Side-chain substitutions in a minibinder against a CheW-like protein

The starting design was a helical minibinder of 77 residues that rested its third and fourth helices against strands and loops of a CheW-like domain-containing protein from Pseudomonadota. All structures were predicted, and the effect of each sequence change was inferred from those predictions rather than measured.

Target sequence: MSKRFNLREFQQSVLDRMQAQAAGGGSRVSTLGVQVGDESWLVDMADINEVMSPPPLTRVPLTKPWYCGVANVRGNLYSIVDISLYNGGAEIPHEGQSRVLLLGQKFAFNAGLLVSRVLGLRNATEWERTEQDGKVLLRDGSGQVWHKLEIAQLLQQPEFLQIGA

Starting binder sequence: QSIRELFKEAYDKFEEKGGSEKELVSSEIDILDKYGKDDEVSPVIKELKEIAKSNASDKNLFLMQKVADAIAKAFEQ

Predicted structure:
């Protein structure tokens, strides 16, 4: 007994793959440049759901300095993290050019990363890439060094999950 | 009896009865609401209760649990 081939399901599967490639896999402009303190960082656009001004926060007492608090964004609770303080840098002001990167829905919990400012989309496909000890550095055409922020790795760090001081 | 001991009692009852995570998190929030009154804690508890009423999704429950645990630890001094 042969399986009945369903042409509509096949055609829809092909269309879904093409849309996923266009939406998330575009190699030319697939990363967002951000400033974290004095450093330039790249974040995959596929890992970001939204970029917004820092939302109103409710502080949680006796948490790590980098844990800014919680925010209710359209009915969803987000942990807001100062990524500069997390990395041992200076505190990011919650006013001015600072922005929060709300992480994508594919991750196990909702987090927003406070960055010093957003630099815009960058096409790093031809940049010189160096990888050492799991850390990725890229050098652009002007010689500037960019750090790759690997969201999945960040969320798996025990330190990131332990917000209590 | 500390807030952390009350959390442990809530967890033990939850595990014994086979309850839901929503029920456990709700119990922990209720404990904090009753015994954790503090100028810095009360706004957090108010926010958690509001979200629990409007949207008790798995992601919200996860974060509410982490926040409740952090607050309970703070009361250990």
């Amino acid at each position: 007994m042969s399986k009945r081939f369903n042409l509509r399901e096949f055609q829809q599967s092909v269309l879904d793959r093409m849309q996923a490639q266009a939406a998330g896999g575009g190699s030319r402009v697939s990363t967002l440049g951000v400033q974290v303190g004095d450093e330039s960082w790249l974040v995959d656009m596929a890992d970001i759901n939204e970029v917004m001004s820092p939302p109103p926060l409710t502080r949680v007492p006796l948490t790590k300095p980098w844990y800014c608090g919680v925010a209710n964004v359209r009915g969803n609770l987000y942990s807001i993290v100062d990524i500069s303080l997390y990395n041992g840098g200076a505190e990011i002001p919650h006013e001015g050019q600072s922005r929060v990167l709300l992480l994508g829905q594919k991750f196990a919990f909702n987090a927003g990363l406070l960055v010093s400012r957003v630099l815009g989309l960058r096409n790093a496909t031809e940049w010189e890439r160096t990888e050492q000890d799991g850390k990725v550095l890229l050098r652009d055409g002007s010689g500037q060094v960019w750090h790759k922020l690997e969201i999945a790795q960040l969320l798996q760090q025990p330190e990131f999950l332990q917000i209590g001081a | 009896q500390s807030i952390r001991e009350l959390f442990k009692e809530a967890y033990d009852k939850f595990e014994e009865k086979g309850g839901s995570e929503k029920e456990l998190v709700s119990s922990e929030i209720d404990i904090l609401d009753k015994y954790g009154k503090d100028d810095e804690v009360s706004p957090v508890i108010k926010e958690l209760k509001e979200i629990a009423k409007s949207n008790a999704s798995d992601k919200n429950l996860f974060l509410m649990q982490k926040v409740a645990d952090a607050i309970a630890k703070a009361f250990e001094q």

On the binder's third helix, Val44 lay against target Val60, and Glu47 and Ile51 met target Asn72. On its fourth helix, Lys59 and Asn60 hydrogen-bonded to the target backbone, Phe62 lay against target Phe109, Leu63 against Leu77 and Tyr78, and Val67 against Val60. Each candidate was made from, and compared with, the best design so far, called the parent sequence.

The first candidate had leucine in place of Glu47, in the binder's third helix, and computed binding went up. The glutamate had hydrogen-bonded to target Asn72, whereas leucine lay against Val70 and Leu77. Covering these nonpolar side chains apparently outweighed the lost bond. Leu47 entered the parent sequence.

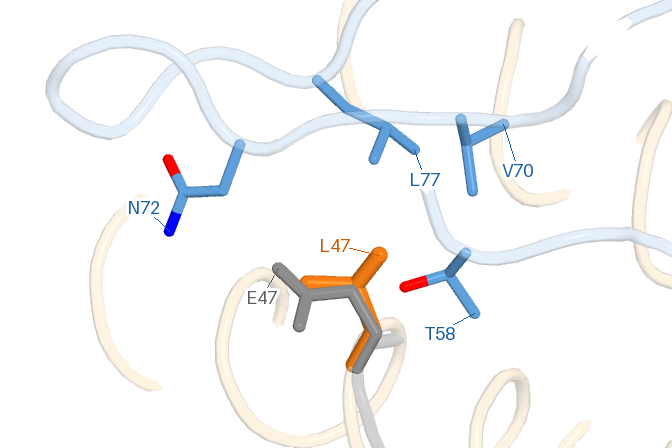
Leucine in place of Glu47 near target Thr58, Val70, Asn72 and Leu77, with the old side chain gray, the new one orange and target residues blue. These views use one predicted model apiece and draw its polar contacts as dashes; the discussion ignores those that don't recur across predictions.

With tryptophan in place of Val67, in the fourth helix, the binder was predicted to bind far more weakly. Valine had rested on target Val60, but the variant could not be placed reliably. The large indole ring may not have fitted between the two proteins.

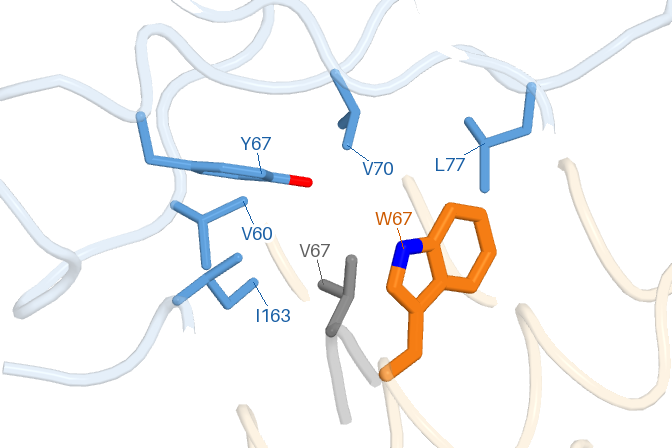
Tryptophan in place of Val67, overlaid on the earlier pose, with target Val60, Tyr67, Val70, Leu77 and Ile163.

Isoleucine in place of Glu40, in a binder loop, sent computed binding sharply down. Glutamate had touched target Pro61, while isoleucine met Leu62 and the binder changed position. Despite some new contacts, binder Val44 left target Thr58 and Val60, and Leu47 left Leu77. The nonpolar side chain may have favored a poorer overall fit.

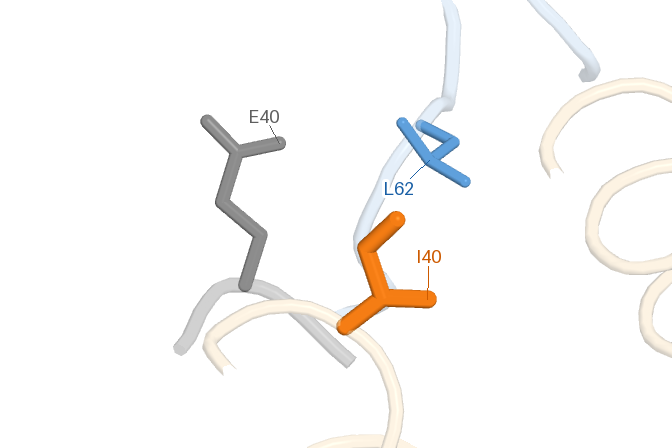
Isoleucine in place of Glu40 beside target Leu62, with the old binder overlaid on the new pose.

A candidate with phenylalanine in place of Leu63, in the fourth helix, was predicted to bind much more weakly. Leucine had sat against target Leu77 and Tyr78, and no dependable binding arrangement emerged with phenylalanine. Both are hydrophobic, so the rigid ring's size or shape was the likelier problem.

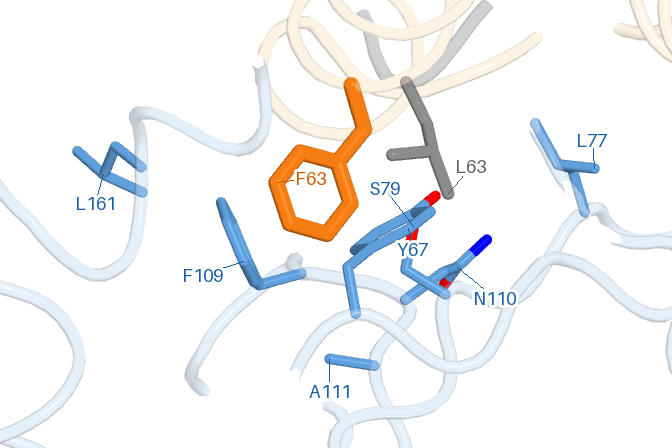
Phenylalanine in place of Leu63 among target Tyr67, Leu77, Ser79, Phe109 and Leu161.

Phenylalanine in place of Val67 brought a large fall in computed binding. As with tryptophan, valine's contact with target Val60 gave way to an uncertain placement of the binder, suggesting too little room here for an aromatic ring.

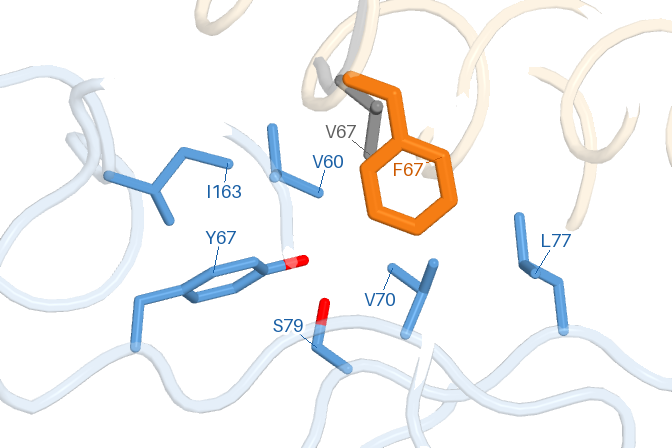
Phenylalanine in place of Val67, overlaid on the earlier pose, with target Val60, Tyr67, Val70, Leu77 and Ile163.

With isoleucine in place of Lys66, also in the fourth helix, the binder was predicted to bind more tightly. Lysine had only grazed target Leu161 and Ile163, whereas isoleucine settled against Ile163. Binder Leu48 and Ile51 also reached target Leu77, and Ile71 regained a contact with Val60 lost in the first candidate. An uncharged side chain probably suited these nonpolar neighbors better, and Ile66 was kept.

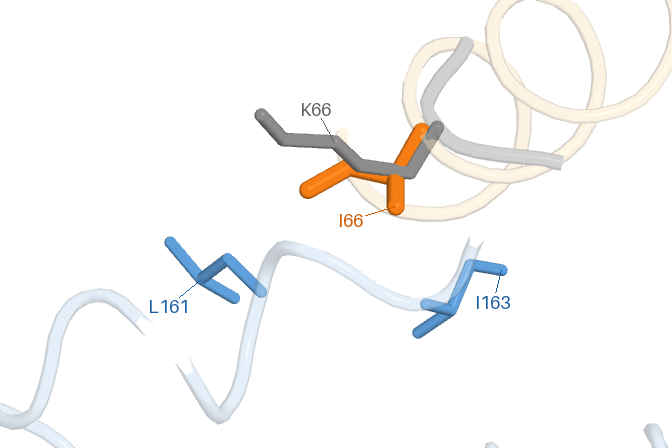
Isoleucine in place of Lys66 near target Leu161 and Ile163.

Computed binding went down steeply with glycine in place of Asn60, early in the fourth helix. Asparagine had hydrogen-bonded to the backbone of target Gly75 and Leu77, while glycine merely brushed Asn110. Binder Asn55 also lost its bonds to Gly75 and Asn76. The polar side chain probably anchored this region, although glycine may also have loosened the helix.

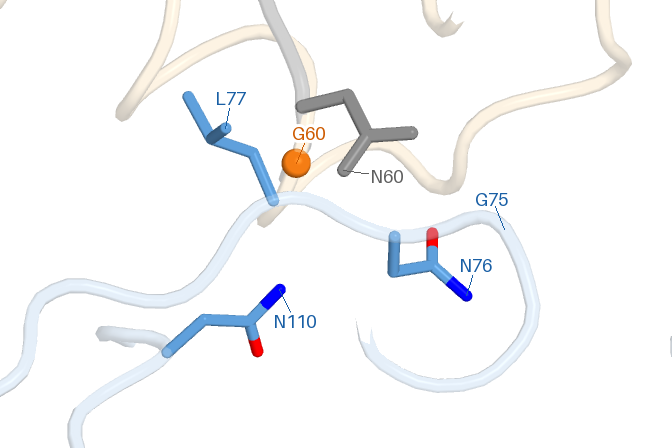
Glycine in place of Asn60 with target Gly75, Asn76, Leu77 and Asn110.

Tyrosine in place of Ala70, later in that helix, gave a candidate predicted to bind far more weakly. Alanine had touched target Ile163, and tyrosine reached Gly164 as well. However, binder Ile66 lost Ile163, Ile71 lost Val60 and Leu48 lost Leu77. In this sequence, the ring seemed to be accommodated at the expense of other contacts.

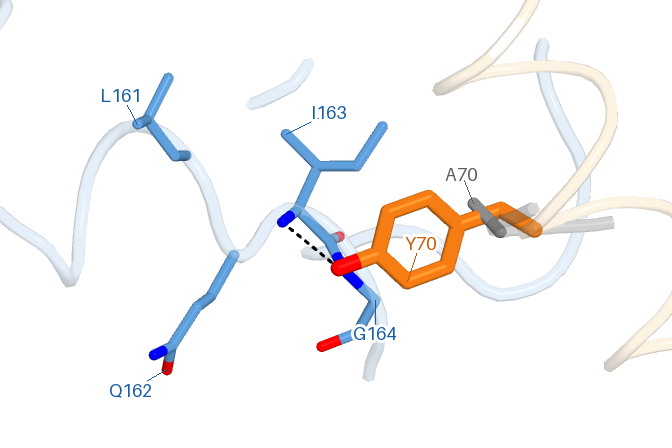
Tyrosine in place of Ala70 beside target Leu161, Gln162, Ile163 and Gly164.

Histidine in place of Met64, in the fourth helix, lowered computed binding greatly. Methionine had only skimmed target Leu77, and histidine made no consistent contact. The binder moved, separating its Glu40 from target Pro61 and its Val44 from Thr58 and Val60. The marginal contact at position 64 did not itself explain so large a loss.

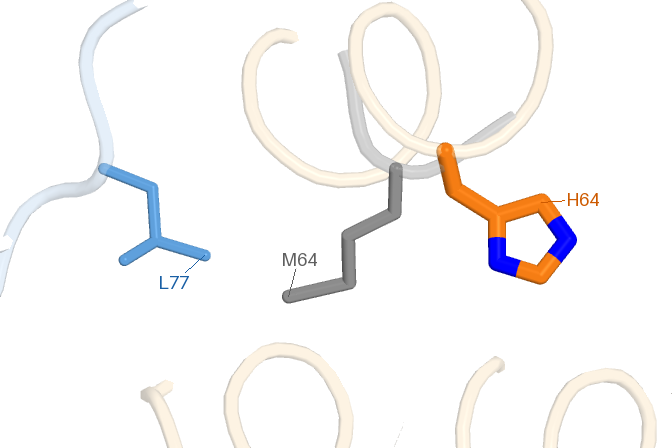
Histidine in place of Met64 near target Leu77.

With aspartate in place of Asn60, computed binding stayed about level. Aspartate kept the hydrogen bond to the backbone of target Leu77 and exchanged the one to Gly75 for one to Asn76, while binder Asn55 lost its bonds. Glycine had also cost those Asn55 bonds, so a hydrogen-bonding side chain at position 60 appeared to matter more. The parent sequence was retained.

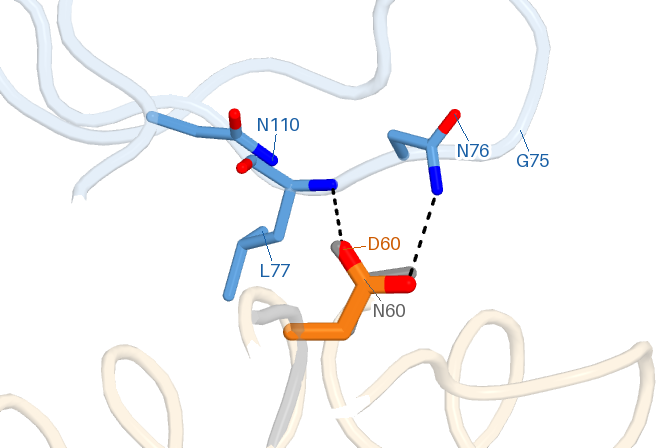
Aspartate in place of Asn60 with target Gly75, Asn76, Leu77 and Asn110, the old binder overlaid on the new pose.

Tyrosine in place of Leu63 was predicted to make binding much weaker. Leucine had fitted against target Leu77, Tyr78 and Ser79, but the variant had no trustworthy position on the target. Together with the phenylalanine result, this pointed to a site poorly shaped for rings.

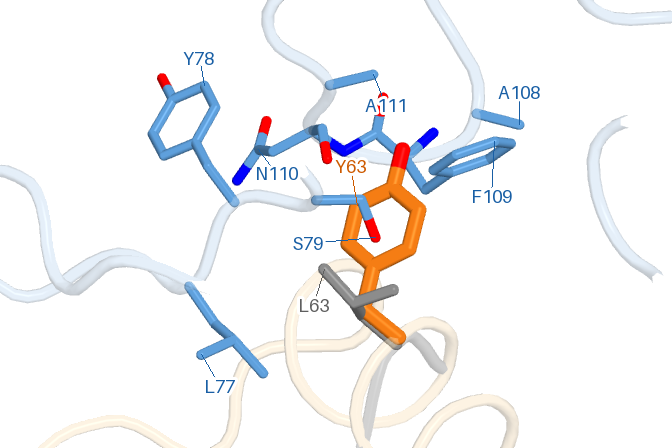
Tyrosine in place of Leu63, overlaid on the earlier pose, with target Leu77, Tyr78, Ser79 and Phe109.

The next candidate combined serine in place of Asp30 with valine in place of both Ile51 and Ile71, and computed binding was essentially unchanged. Position 30, in the second helix, stayed clear of the target. The shorter valines made only glancing contact where the isoleucines had rested, position 51 on target Asn72 and Leu77 and position 71 on Val60. New contacts from binder Val41 to target Pro61 and Leu47 to Thr58 may have compensated. The individual effects could not be separated, and none of these substitutions was adopted.

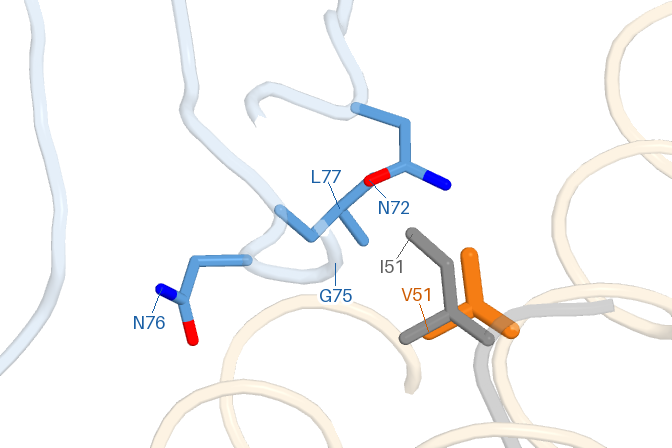
Valine in place of Ile51 with target Asn72, Gly75, Asn76 and Leu77.

Glutamate in place of Asp33, in the second helix, made no appreciable difference to computed binding. Neither side chain engaged the target, and the charge was conserved. The parent sequence stood.

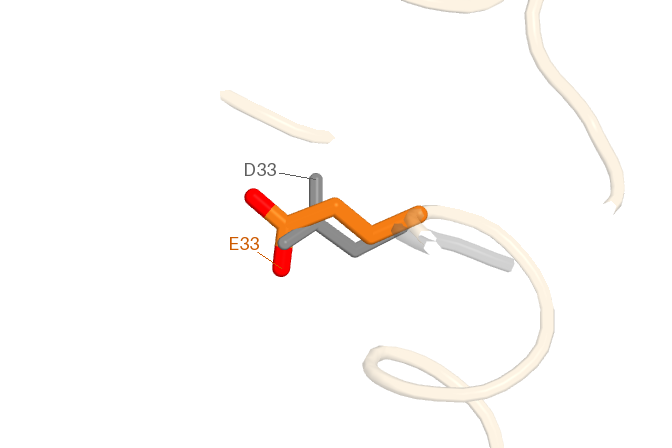
Glutamate in place of Asp33, with no target residue close enough to be drawn.

Computed binding went down with phenylalanine in place of Leu47. The ring kept leucine's contacts with target Val70 and Leu77 and added Thr58, Ala71 and Asn72, but binder Leu48 and Ile51 lost Leu77, and Ile71 lost Val60. The extra bulk may have held neighboring residues off the surface, so Leu47 remained.

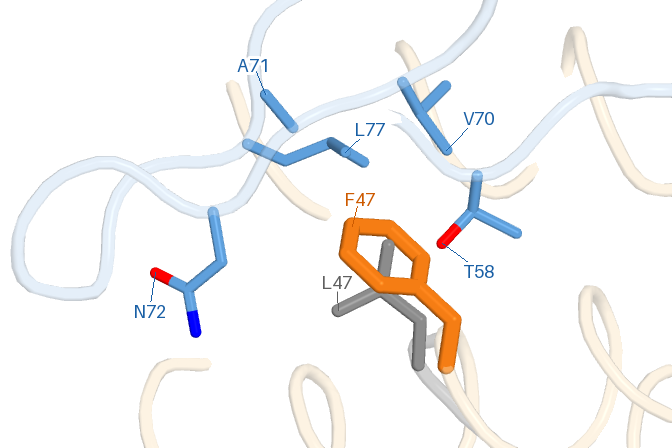
Phenylalanine in place of Leu47 among target Thr58, Val70, Ala71, Asn72 and Leu77.

A candidate with aspartate in place of Asn60, tyrosine in place of Ala70 and valine in place of Ile71 was predicted to bind more tightly. Asp60 again hydrogen-bonded to target Asn76 and the Leu77 backbone. Where alanine had met only Ile163, Tyr70 also lay against Val60, Leu62, Thr63 and Gly164, and hydrogen-bonded to the Gly164 backbone. Position 71 moved from target Val60 to Pro61. Tyrosine alone had been strongly unfavorable and aspartate alone neutral, so the gain belonged to the combination. The smaller Val71 may have made room for the ring, but that pair was not tested separately. All three substitutions were kept.

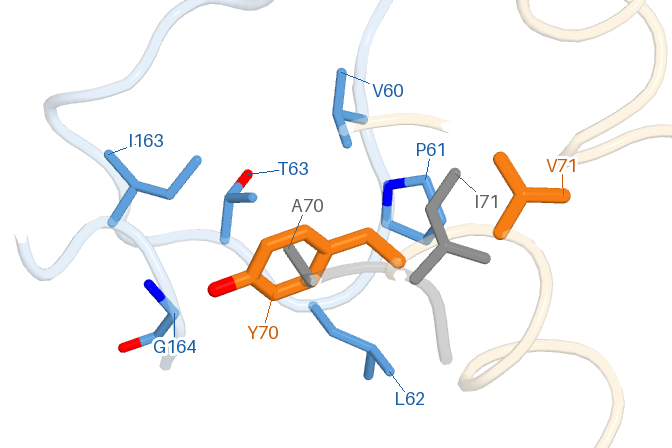
Tyrosine in place of Ala70 and valine in place of Ile71, with target Val60, Pro61, Leu62, Thr63, Ile163 and Gly164.

This candidate was the best overall, carrying Leu47, Asp60, Ile66, Tyr70 and Val71. Its interface was modelled with confidence, and it was predicted to bind far more tightly than the starting design.

Final binder sequence: QSIRELFKEAYDKFEEKGGSEKELVSSEIDILDKYGKDDEVSPVIKLLKEIAKSNASDKDLFLMQIVADYVAKAFEQ

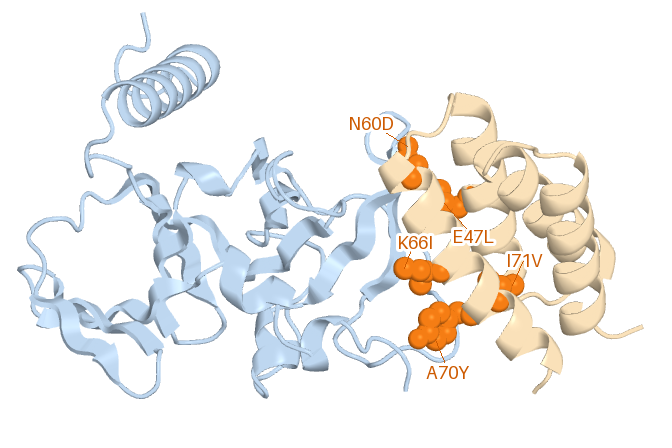
The final complex, with the target pale blue, the binder pale orange and side chains that differ from the start as orange spheres.

The predictions favored an aliphatic core on the binder: Leu47 against target Val70 and Leu77, Leu63 against Leu77 to Ser79, and Val67 against Val60. Isoleucine was preferred to lysine at binder position 66, although its contact with target Ile163 did not persist in the final model. Position 60 called for a hydrogen-bonding side chain, asparagine or aspartate, facing the target's Gly75 to Leu77 stretch. Binder Lys59, bonded to the backbone of target Gln105 and Phe107, and Phe62, against Phe109, also carried the interface but were never varied. Tyr70 was favored only in the company of Asp60 and Val71. The predictions argued against aromatic rings at binder positions 63 and 67, phenylalanine at 47, glycine at 60, isoleucine at 40 and histidine at 64.